The target is a DUF1018 domain-containing protein from Flavobacteriaceae, possibly just one domain of it: MATTRKLMTLFSKYGIDEKQRHELIYAWTSGRTQSSKDLLSIEIDELCEKLDNDYRYRTNLDANTELAKRKLRSEVLTIAQRTGIHNPNDWKVFNRFMLNSSILKKRLNEYELDELERLVKQFRGIESNYSRSAAKAGTKAYFHSKGLPKPNFN

The starting design is a 69-residue minibinder: SPEEEEEELRRLYEAVRGSPRLGPFAENFYRSAMEELREAIERGDRRAVKRILANALIIMSVALDAVQR

Here is the predicted structure of the unmutated complex.
Amino acid sequence: MATTRKLMTLFSKYGIDEKQRHELIYAWTSGRTQSSKDLLSIEIDELCEKLDNDYRYRTNLDANTELAKRKLRSEVLTIAQRTGIHNPNDWKVFNRFMLNSSILKKRLNEYELDELERLVKQFRGIESNYSRSAAKAGTKAYFHSKGLPKPNFN
Amino acid sequence: SPEEEEEELRRLYEAVRGSPRLGPFAENFYRSAMEELREAIERGDRRAVKRILANALIIMSVALDAVQR
């Protein structure tokens, strides 16, 4: 059984202000009242259930999307570190690459899920080219992959 | 995405707007929500854009359920 207290807590959670609350109650009661004090027990129960279900649905979607984004961002950073694009002690290098050279030329945290999937493909290609270059003696990637000091060319 | 949520909000509004009792509510609410959304977009406030759309979708969904009762 839901209470008026639970309903008011849900309104506060959604940031529904006093004017919007009166409008929502008016809509829910089909024009009978704007006052939560006038709600029937069944109306309180059903409104609380509706708000809870809509909130849970949306937060579950957001959580799954954020978990997928985290996985893809982690893969990008791992590849960037392996290929010398990212130094965990100095983010300036990675951020400059993302703004100037990444497929959408924006910061890693500004990429949406579908964009991250494309970005990971870019970085996997970079890793592939890096691995071929690292097999050749004298390249910048070769020295990095072997832990040797890089030649000072730029 | 904000674009998909805005489109969903429009569909919900269109579903409610024909109701004699709830149409005026839906129109006033939708207009106010879209004004807030435009202002948040203009100032680049991405968190506000997400919040405005989320709240508007919930409220219009409640209105749609009320129409169907």

The site is mostly helical, with a hydrophobic patch around target Leu24, Ala27 and Trp28 bordered by the charged Glu23, Glu46 and Lys50. The binder meets it with Leu22 and Phe25 from helix 2, Ile58, Ile59, Val62, Asp65 and Ala66 from helix 3, and the loop residues Arg21 and Arg69. All structures and outcomes here are computed, with nothing measured in a lab. Each mutant is built on and compared with the current lead, initially the starting design.

## Mutant 1: L22Y, D65N

Per the model, L22Y with D65N probably impairs recognition of the target. In the lead, Leu22 rests on target Ala27, while Asp65 contacts target Trp28 and forms a salt bridge with target Lys50. The mutant has no reliable pose, so crowding by tyrosine and loss of the charge pair are only candidate explanations.

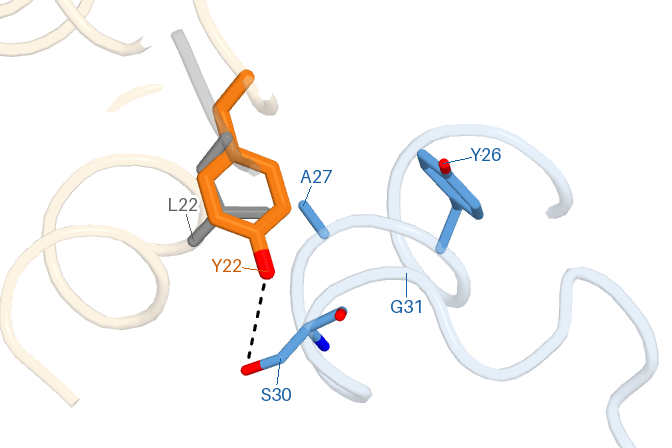
L22Y near target Tyr26, Ala27 and Ser30, with the old side chain in gray, the new one in orange and target residues in blue. In every panel, a dashed line is a polar contact in that particular model; a bond that most other predictions lack is treated as absent in the text.

## Mutant 2: R46K, N55M

In the R46K, N55M variant, predicted binding is about as strong as in the current lead, which stays. On helix 3, Asn55 only grazes the target, whereas Met55 lies against target Ile16, Gln20 and Tyr55. Position 46 makes no lasting contact either way. Extra contact evidently need not bring a gain.

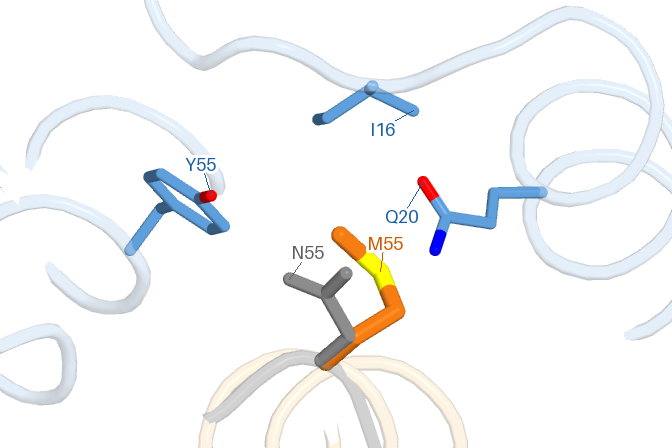
N55M with target Ile16, Gln20 and Tyr55, the old binder overlaid on the new pose.

## Mutant 3: R21M, I58E

With R21M and I58E, the binder is predicted to underperform the current lead. Arg21 normally hydrogen-bonds to the backbone of target Ser30, and Ile58 leans on target Tyr14. A methionine side chain cannot donate that bond, and glutamate puts a charge on a largely hydrophobic surface. Either could matter, but the model cannot place this mutant with confidence.

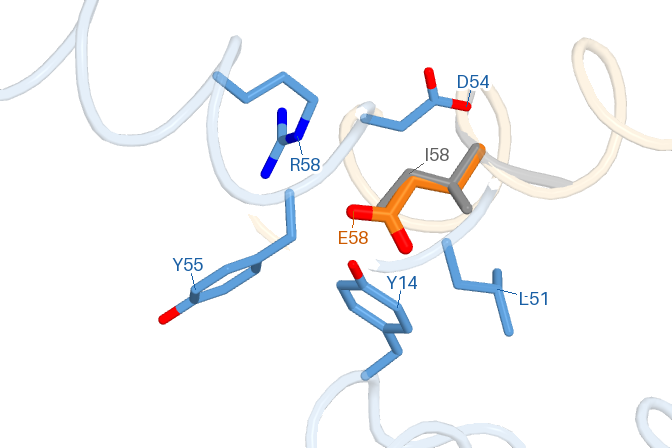
I58E overlaid on the earlier pose, with target Tyr14, Leu51 and Asp54.

## Mutant 4: S32R, R51K

Here's my read on S32R with R51K: probably a gain in affinity, going by the prediction. Neither old residue holds a steady contact. Arg32 now reaches from helix 2 to form a salt bridge with target Glu23, despite the like charge of target Lys19 nearby. On helix 3, Lys51 hydrogen-bonds to the backbone of target Gly15. The pose shifts, and binder Asn55 engages target Gly15 and Gln20. I can't divide the credit, and both substitutions go into the new lead.

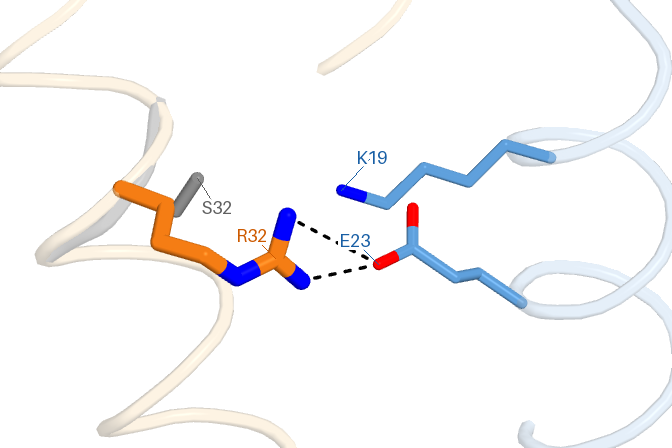
S32R with target Lys19 and Glu23, the old binder overlaid on the new pose.

## Mutant 5: V62K, R69K

With V62K and R69K introduced, predicted affinity falls sharply. Val62 sits in the middle of the patch, against target Leu24, Ala27, Trp28 and Lys50. Arg69 lies along target Trp28, hydrogen-bonds to its backbone and pairs with target Glu46. No dependable pose emerges, but burying a charge beside target Lys50 is plausibly costly, as is losing arginine's flat guanidinium group.

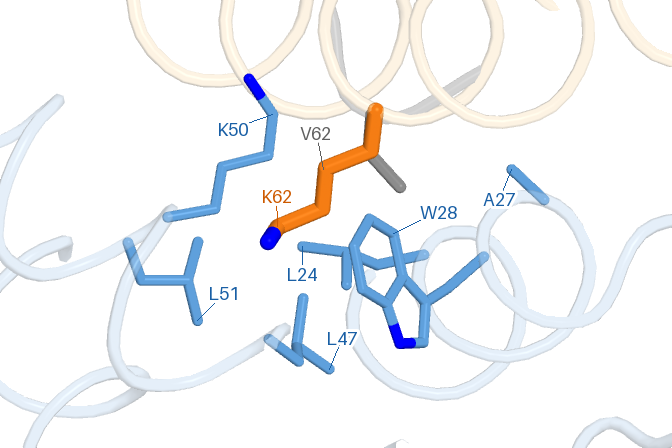
V62K overlaid on the earlier pose, with target Leu24, Trp28 and Lys50.

## Mutant 6: F29Y, I58M, R69W

What happens to modelled binding with F29Y, I58M and R69W is that it goes far down. Three contacts are altered together: Phe29 of helix 2 with target Glu23, Ile58 with target Tyr14, and Arg69 with target Trp28 and Glu46. Tryptophan cannot keep the salt bridge, though without a trustworthy pose the cause stays open.

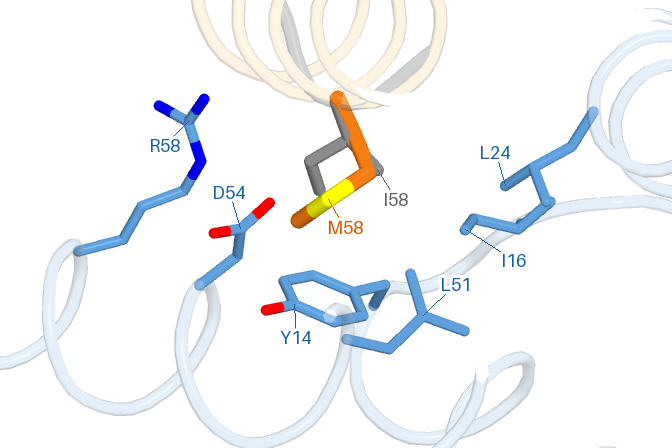
I58M overlaid on the earlier pose, with target Tyr14, Leu24 and Leu51.

## Mutant 7: F29M, R69Y

Per the model, F29M with R69Y probably weakens recognition. The binder gives up the ring beside target Glu23 and the charge that pairs with target Glu46. Its placement is again uncertain. An aromatic residue may be a poor stand-in for Arg69, but both such mutants also change Phe29.

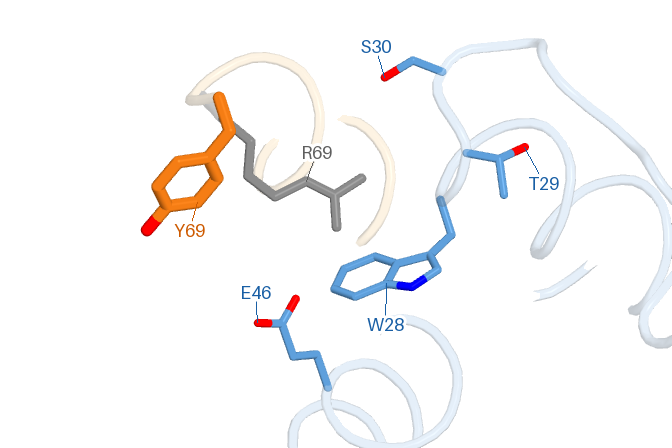
R69Y overlaid on the earlier pose, with target Trp28 and Glu46.

## Mutant 8: A54S, I58L, Q68R

In the A54S, I58L, Q68R variant, computed binding is stronger than in the current lead. All three lie on helix 3. Where Ile58 contacts only target Tyr14, Leu58 also reaches target Leu24, Leu51 and Asp54, perhaps because branching farther from the backbone suits this surface. Ser54 turns a glancing contact with target Arg58 into a backbone hydrogen bond, while Arg68, like the glutamine before it, has no steady partner. Binder Asn55 loses its bond to target Gly15. The three substitutions carry forward together.

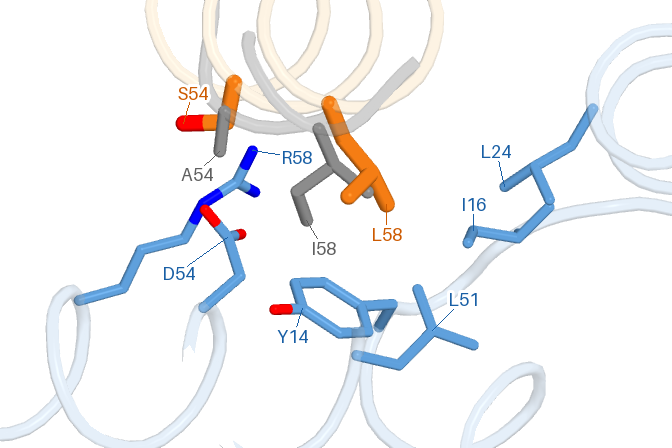
I58L and A54S with target Tyr14, Leu24, Leu51, Asp54 and Arg58.

## Mutant 9: L22V, V62I

Carrying L22V and V62I, the binder is predicted to fall far short of the current lead. Leu22 rests on target Ala27 and Ser30, but the shorter valine only brushes Ser30. Ile62 keeps target Leu24, Trp28 and Lys50 and also loses Ala27. Too little reach at 22, too much bulk at 62, or both could be responsible.

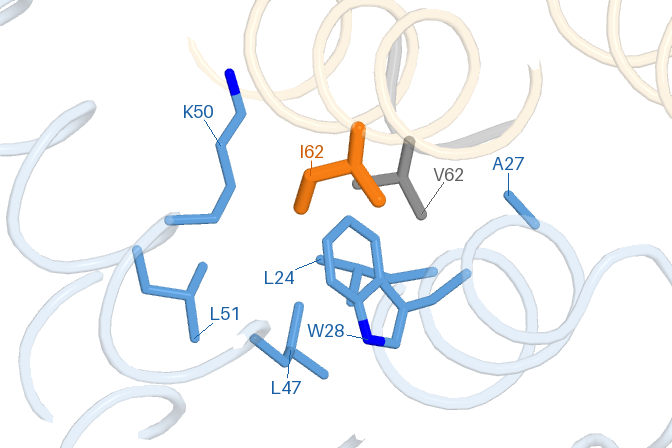
V62I with target Leu24, Ala27, Trp28 and Lys50.

## Mutant 10: R46L, A63L

My read on R46L with A63L is a large predicted loss in affinity. On helix 3, Ala63 just skims target Ala27, so leucine may not fit. Arg46 lies near target Lys106, a like charge, and removing that repulsion would not obviously hurt. With no credible pose, the contacts cannot settle it.

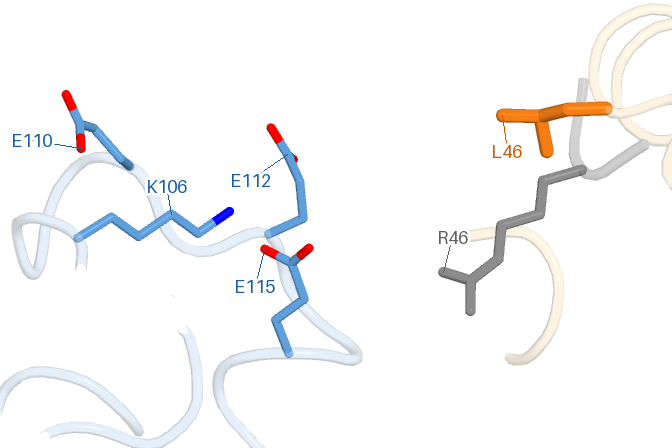
R46L with target Lys106, Glu112 and Glu115.

## Mutant 11: F25S, R69K

Once F25S and R69K are introduced, computed affinity drops steeply. Phe25 spans target Glu23, Tyr26 and Ala27, of which serine keeps only Tyr26. Lys69 retains the salt bridge to target Glu46 but neither interaction with target Trp28. Binder Lys51 and Asn55 lose hydrogen bonds and Ala66 leaves target Trp28, although Arg21 regains its bond to target Ser30. Broad, flat side chains seem useful at these positions.

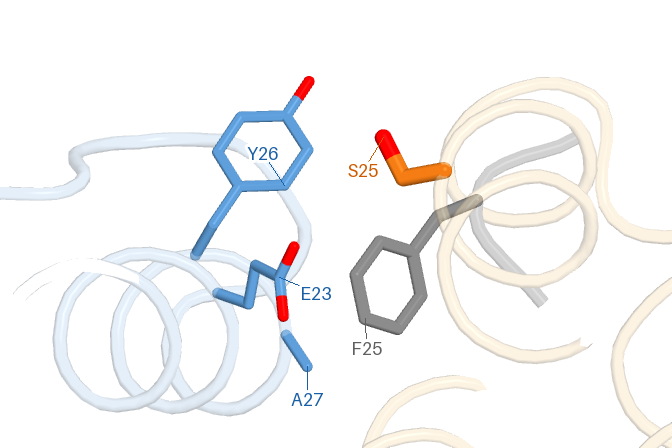
F25S with target Glu23, Tyr26 and Ala27.

## Mutant 12: R21L, L57W

With R21L and L57W, predicted binding stays about where it is, and the lead is unchanged. Position 21 only grazes target Ser30 before and after. Leu57 on helix 3 has no steady partner, whereas Trp57 lies against target Asp54 and Arg58. Covering these charged residues at the rim may simply be worth little.

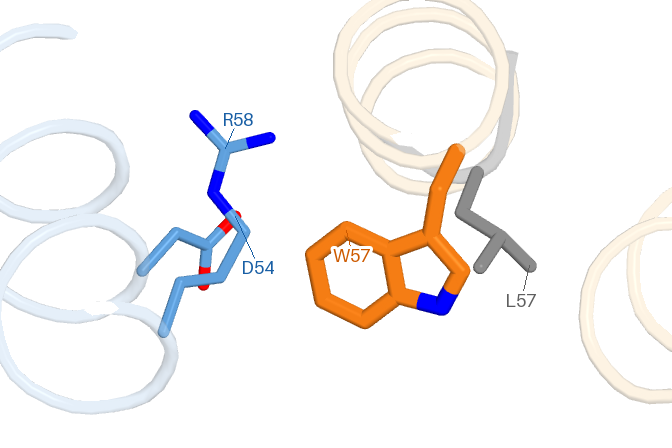
L57W with target Asp54 and Arg58.

## Mutant 13: R46K, L57G

Per the model, R46K with L57G probably leaves recognition intact. Arg46 sits near target Lys106, while Lys46 has no lasting contact, and neither residue at 57 engages the target. Even glycine, usually unfavorable in a helix, appears tolerated. Neither substitution is kept.

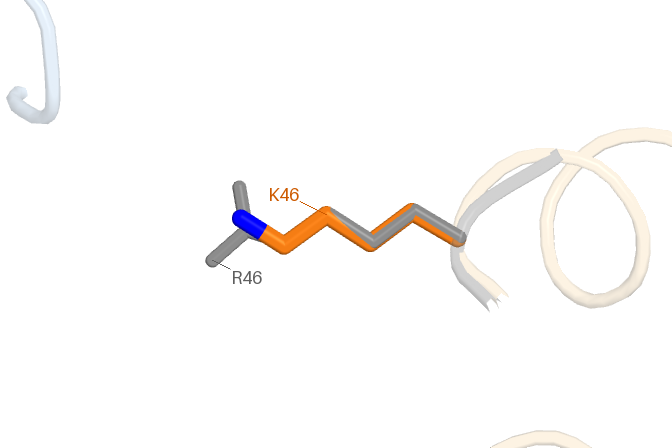
R46K, the old binder overlaid on the new pose, with no target residue close enough to draw.

## Mutant 14: L58I, S61L

In the L58I, S61L variant, the modelled association is weaker than in the current lead. Returning to isoleucine at 58 trades target Leu24 for Tyr55. Ser61 on helix 3 hydrogen-bonds to target Lys50, whereas leucine cannot and merely brushes target Asp54. The pose shifts, taking binder Phe25 off target Glu23 and Tyr26. A small polar residue at 61 may help keep the helices aligned.

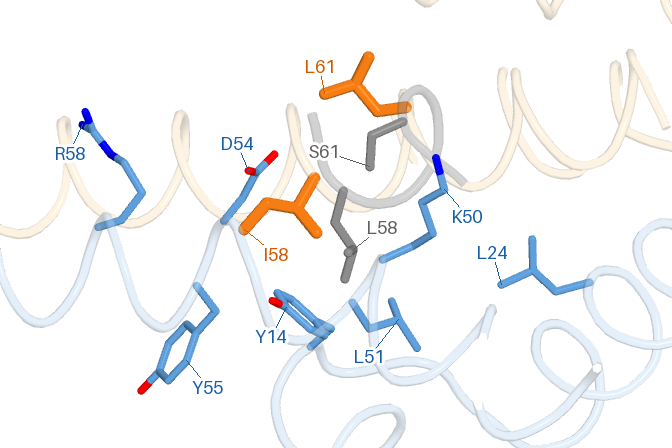
L58I and S61L with target Tyr14, Leu24, Lys50 and Asp54.

## Mutant 15: L22A, I59V

With L22A and I59V, the binder is expected to underperform the current lead. Ala22 retains only a trace of leucine's contact with target Ala27 and none with Ser30. Position 59 moves from target Gln20 and Leu24 to Tyr14 and Ile16. In the shifted pose, binder Phe25 leaves target Tyr26 and Ala27, and new contacts elsewhere apparently fail to compensate. Trimming both side chains may let the binder slide.

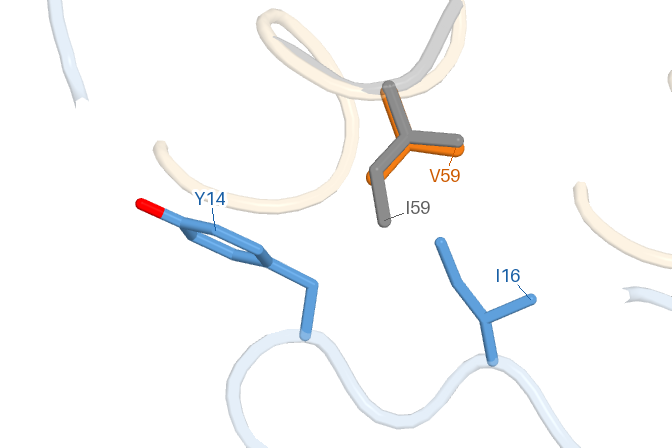
I59V with target Tyr14 and Ile16, the old binder overlaid on the new pose.

## Mutant 16: F25Y, V62I

For F25Y with V62I, I read the prediction as a large loss in affinity. Tyr25 gains hydrogen bonds to target Glu23 but leaves target Ala27, as does binder Leu22, and Lys51 loses its bond to target Gly15. Ile62 keeps all of valine's partners. Both mutants containing V62I fare badly, which suggests crowding, although neither isolates it.

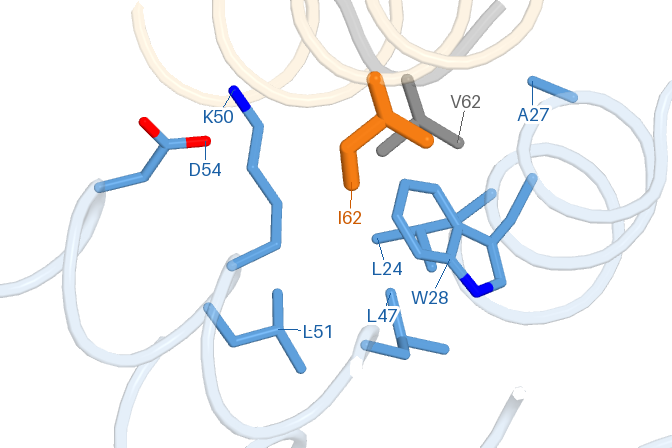
V62I with target Leu24, Ala27, Trp28 and Lys50.

## Mutant 17: S19D, V62A

With S19D and V62A introduced, predicted affinity rises, making this the new lead. Loop position 19 has no steady contact in either form. Ala62 keeps target Trp28 and Lys50 while giving up Leu24 and Ala27. Binder Leu58, Ile59 and Ala66 gain contacts with target Lys50, Glu23 and Ser30 respectively, though binder Leu22, Asp65 and Arg69 each lose some packing. A smaller residue may let helix 3 settle closer, consistent with the lysine and isoleucine results, but Asp19 could contribute too.

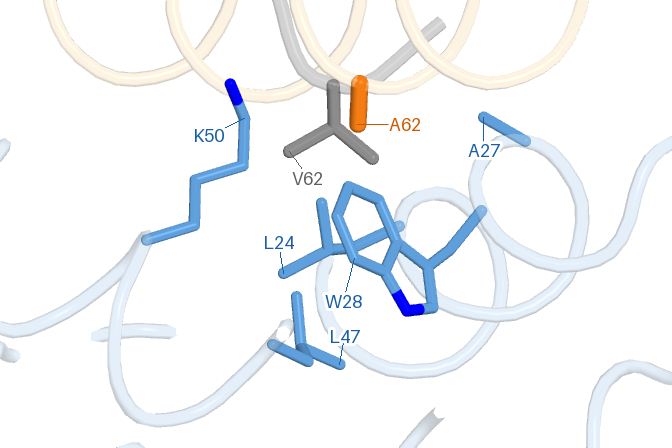
V62A with target Leu24, Ala27, Trp28 and Lys50.

## Mutant 18: F25L, K50T

What happens with F25L and K50T is that computed binding goes down a long way. Like serine, Leu25 keeps target Tyr26 but loses Glu23 and Ala27. The binder's own Lys50, on helix 3, forms a salt bridge with target Asp62 that threonine cannot replace. Either loss could account for the drop.

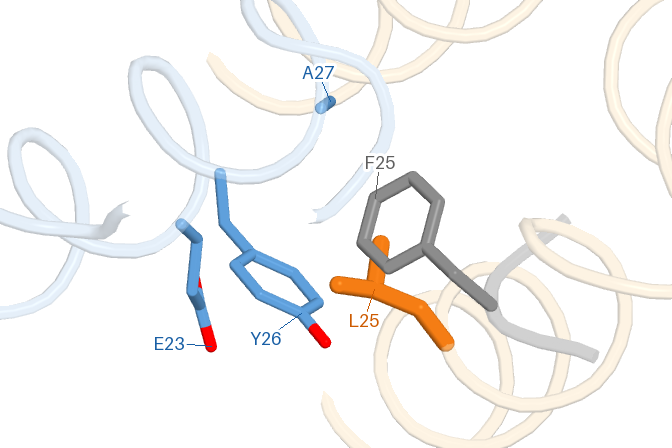
F25L with target Glu23, Tyr26 and Ala27.

## Mutant 19: R38E, V49A, L57G

Per the model, R38E, V49A and L57G together probably leave recognition as it is. Position 38 on helix 2 and positions 49 and 57 on helix 3 have no stable target contact before or after, which likely explains why even a charge reversal is tolerated. The lead stays.

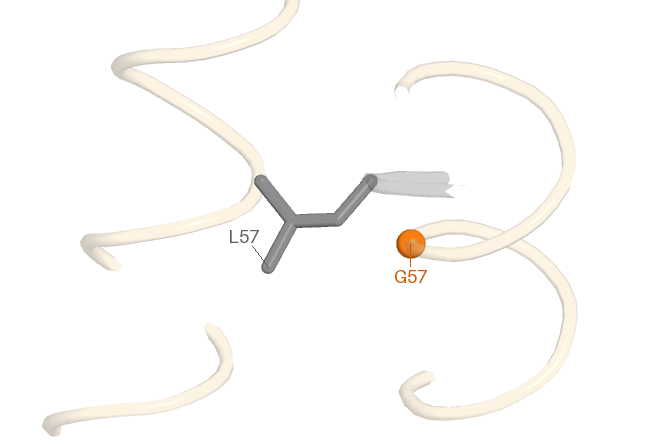
L57G, with no target residue close enough to draw.

## What this target wants

The best design is mutant 17, which carries S19D, S32R, R51K, A54S, I58L, V62A and Q68R and is predicted to bind far better than the start: SPEEEEEELRRLYEAVRGDPRLGPFAENFYRRAMEELREAIERGDRRAVKKILSNALLIMSAALDAVRR

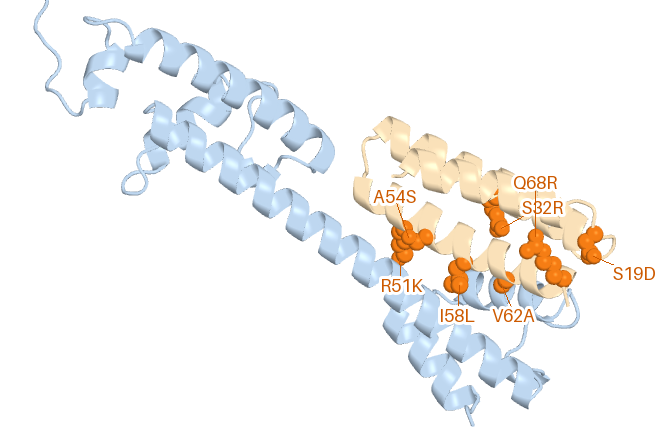
The final complex, with the target in pale blue, the binder in pale orange and side chains that differ from the start as orange spheres.

The predictions favor a closely fitted hydrophobic center. On helix 2, that means phenylalanine at 25 across target Glu23, Tyr26 and Ala27, flanked by binder Leu22 and Phe29. On helix 3, it means leucine at 58 and isoleucine at 59 around target Leu24, with a small alanine at 62 facing target Trp28.

Around that center, they favor complementary polar residues: Arg32 for target Glu23, Lys50 for target Asp62, Ser61 and Asp65 for target Lys50, and Arg69 for the backbone of target Trp28. In the final model, binder Arg46 also pairs with target Asp114 and Glu115, although lysine is tolerated there in earlier leads.

The predictions disfavor designs that add bulk or charge at 62, put a charge at 58, enlarge 61 or 63, or replace Leu22, Phe25 or Arg69. Larger hydrophobic residues at 55 and 57 add contact without evident benefit. Since every mutant combines substitutions, each of these single-position preferences remains an inference.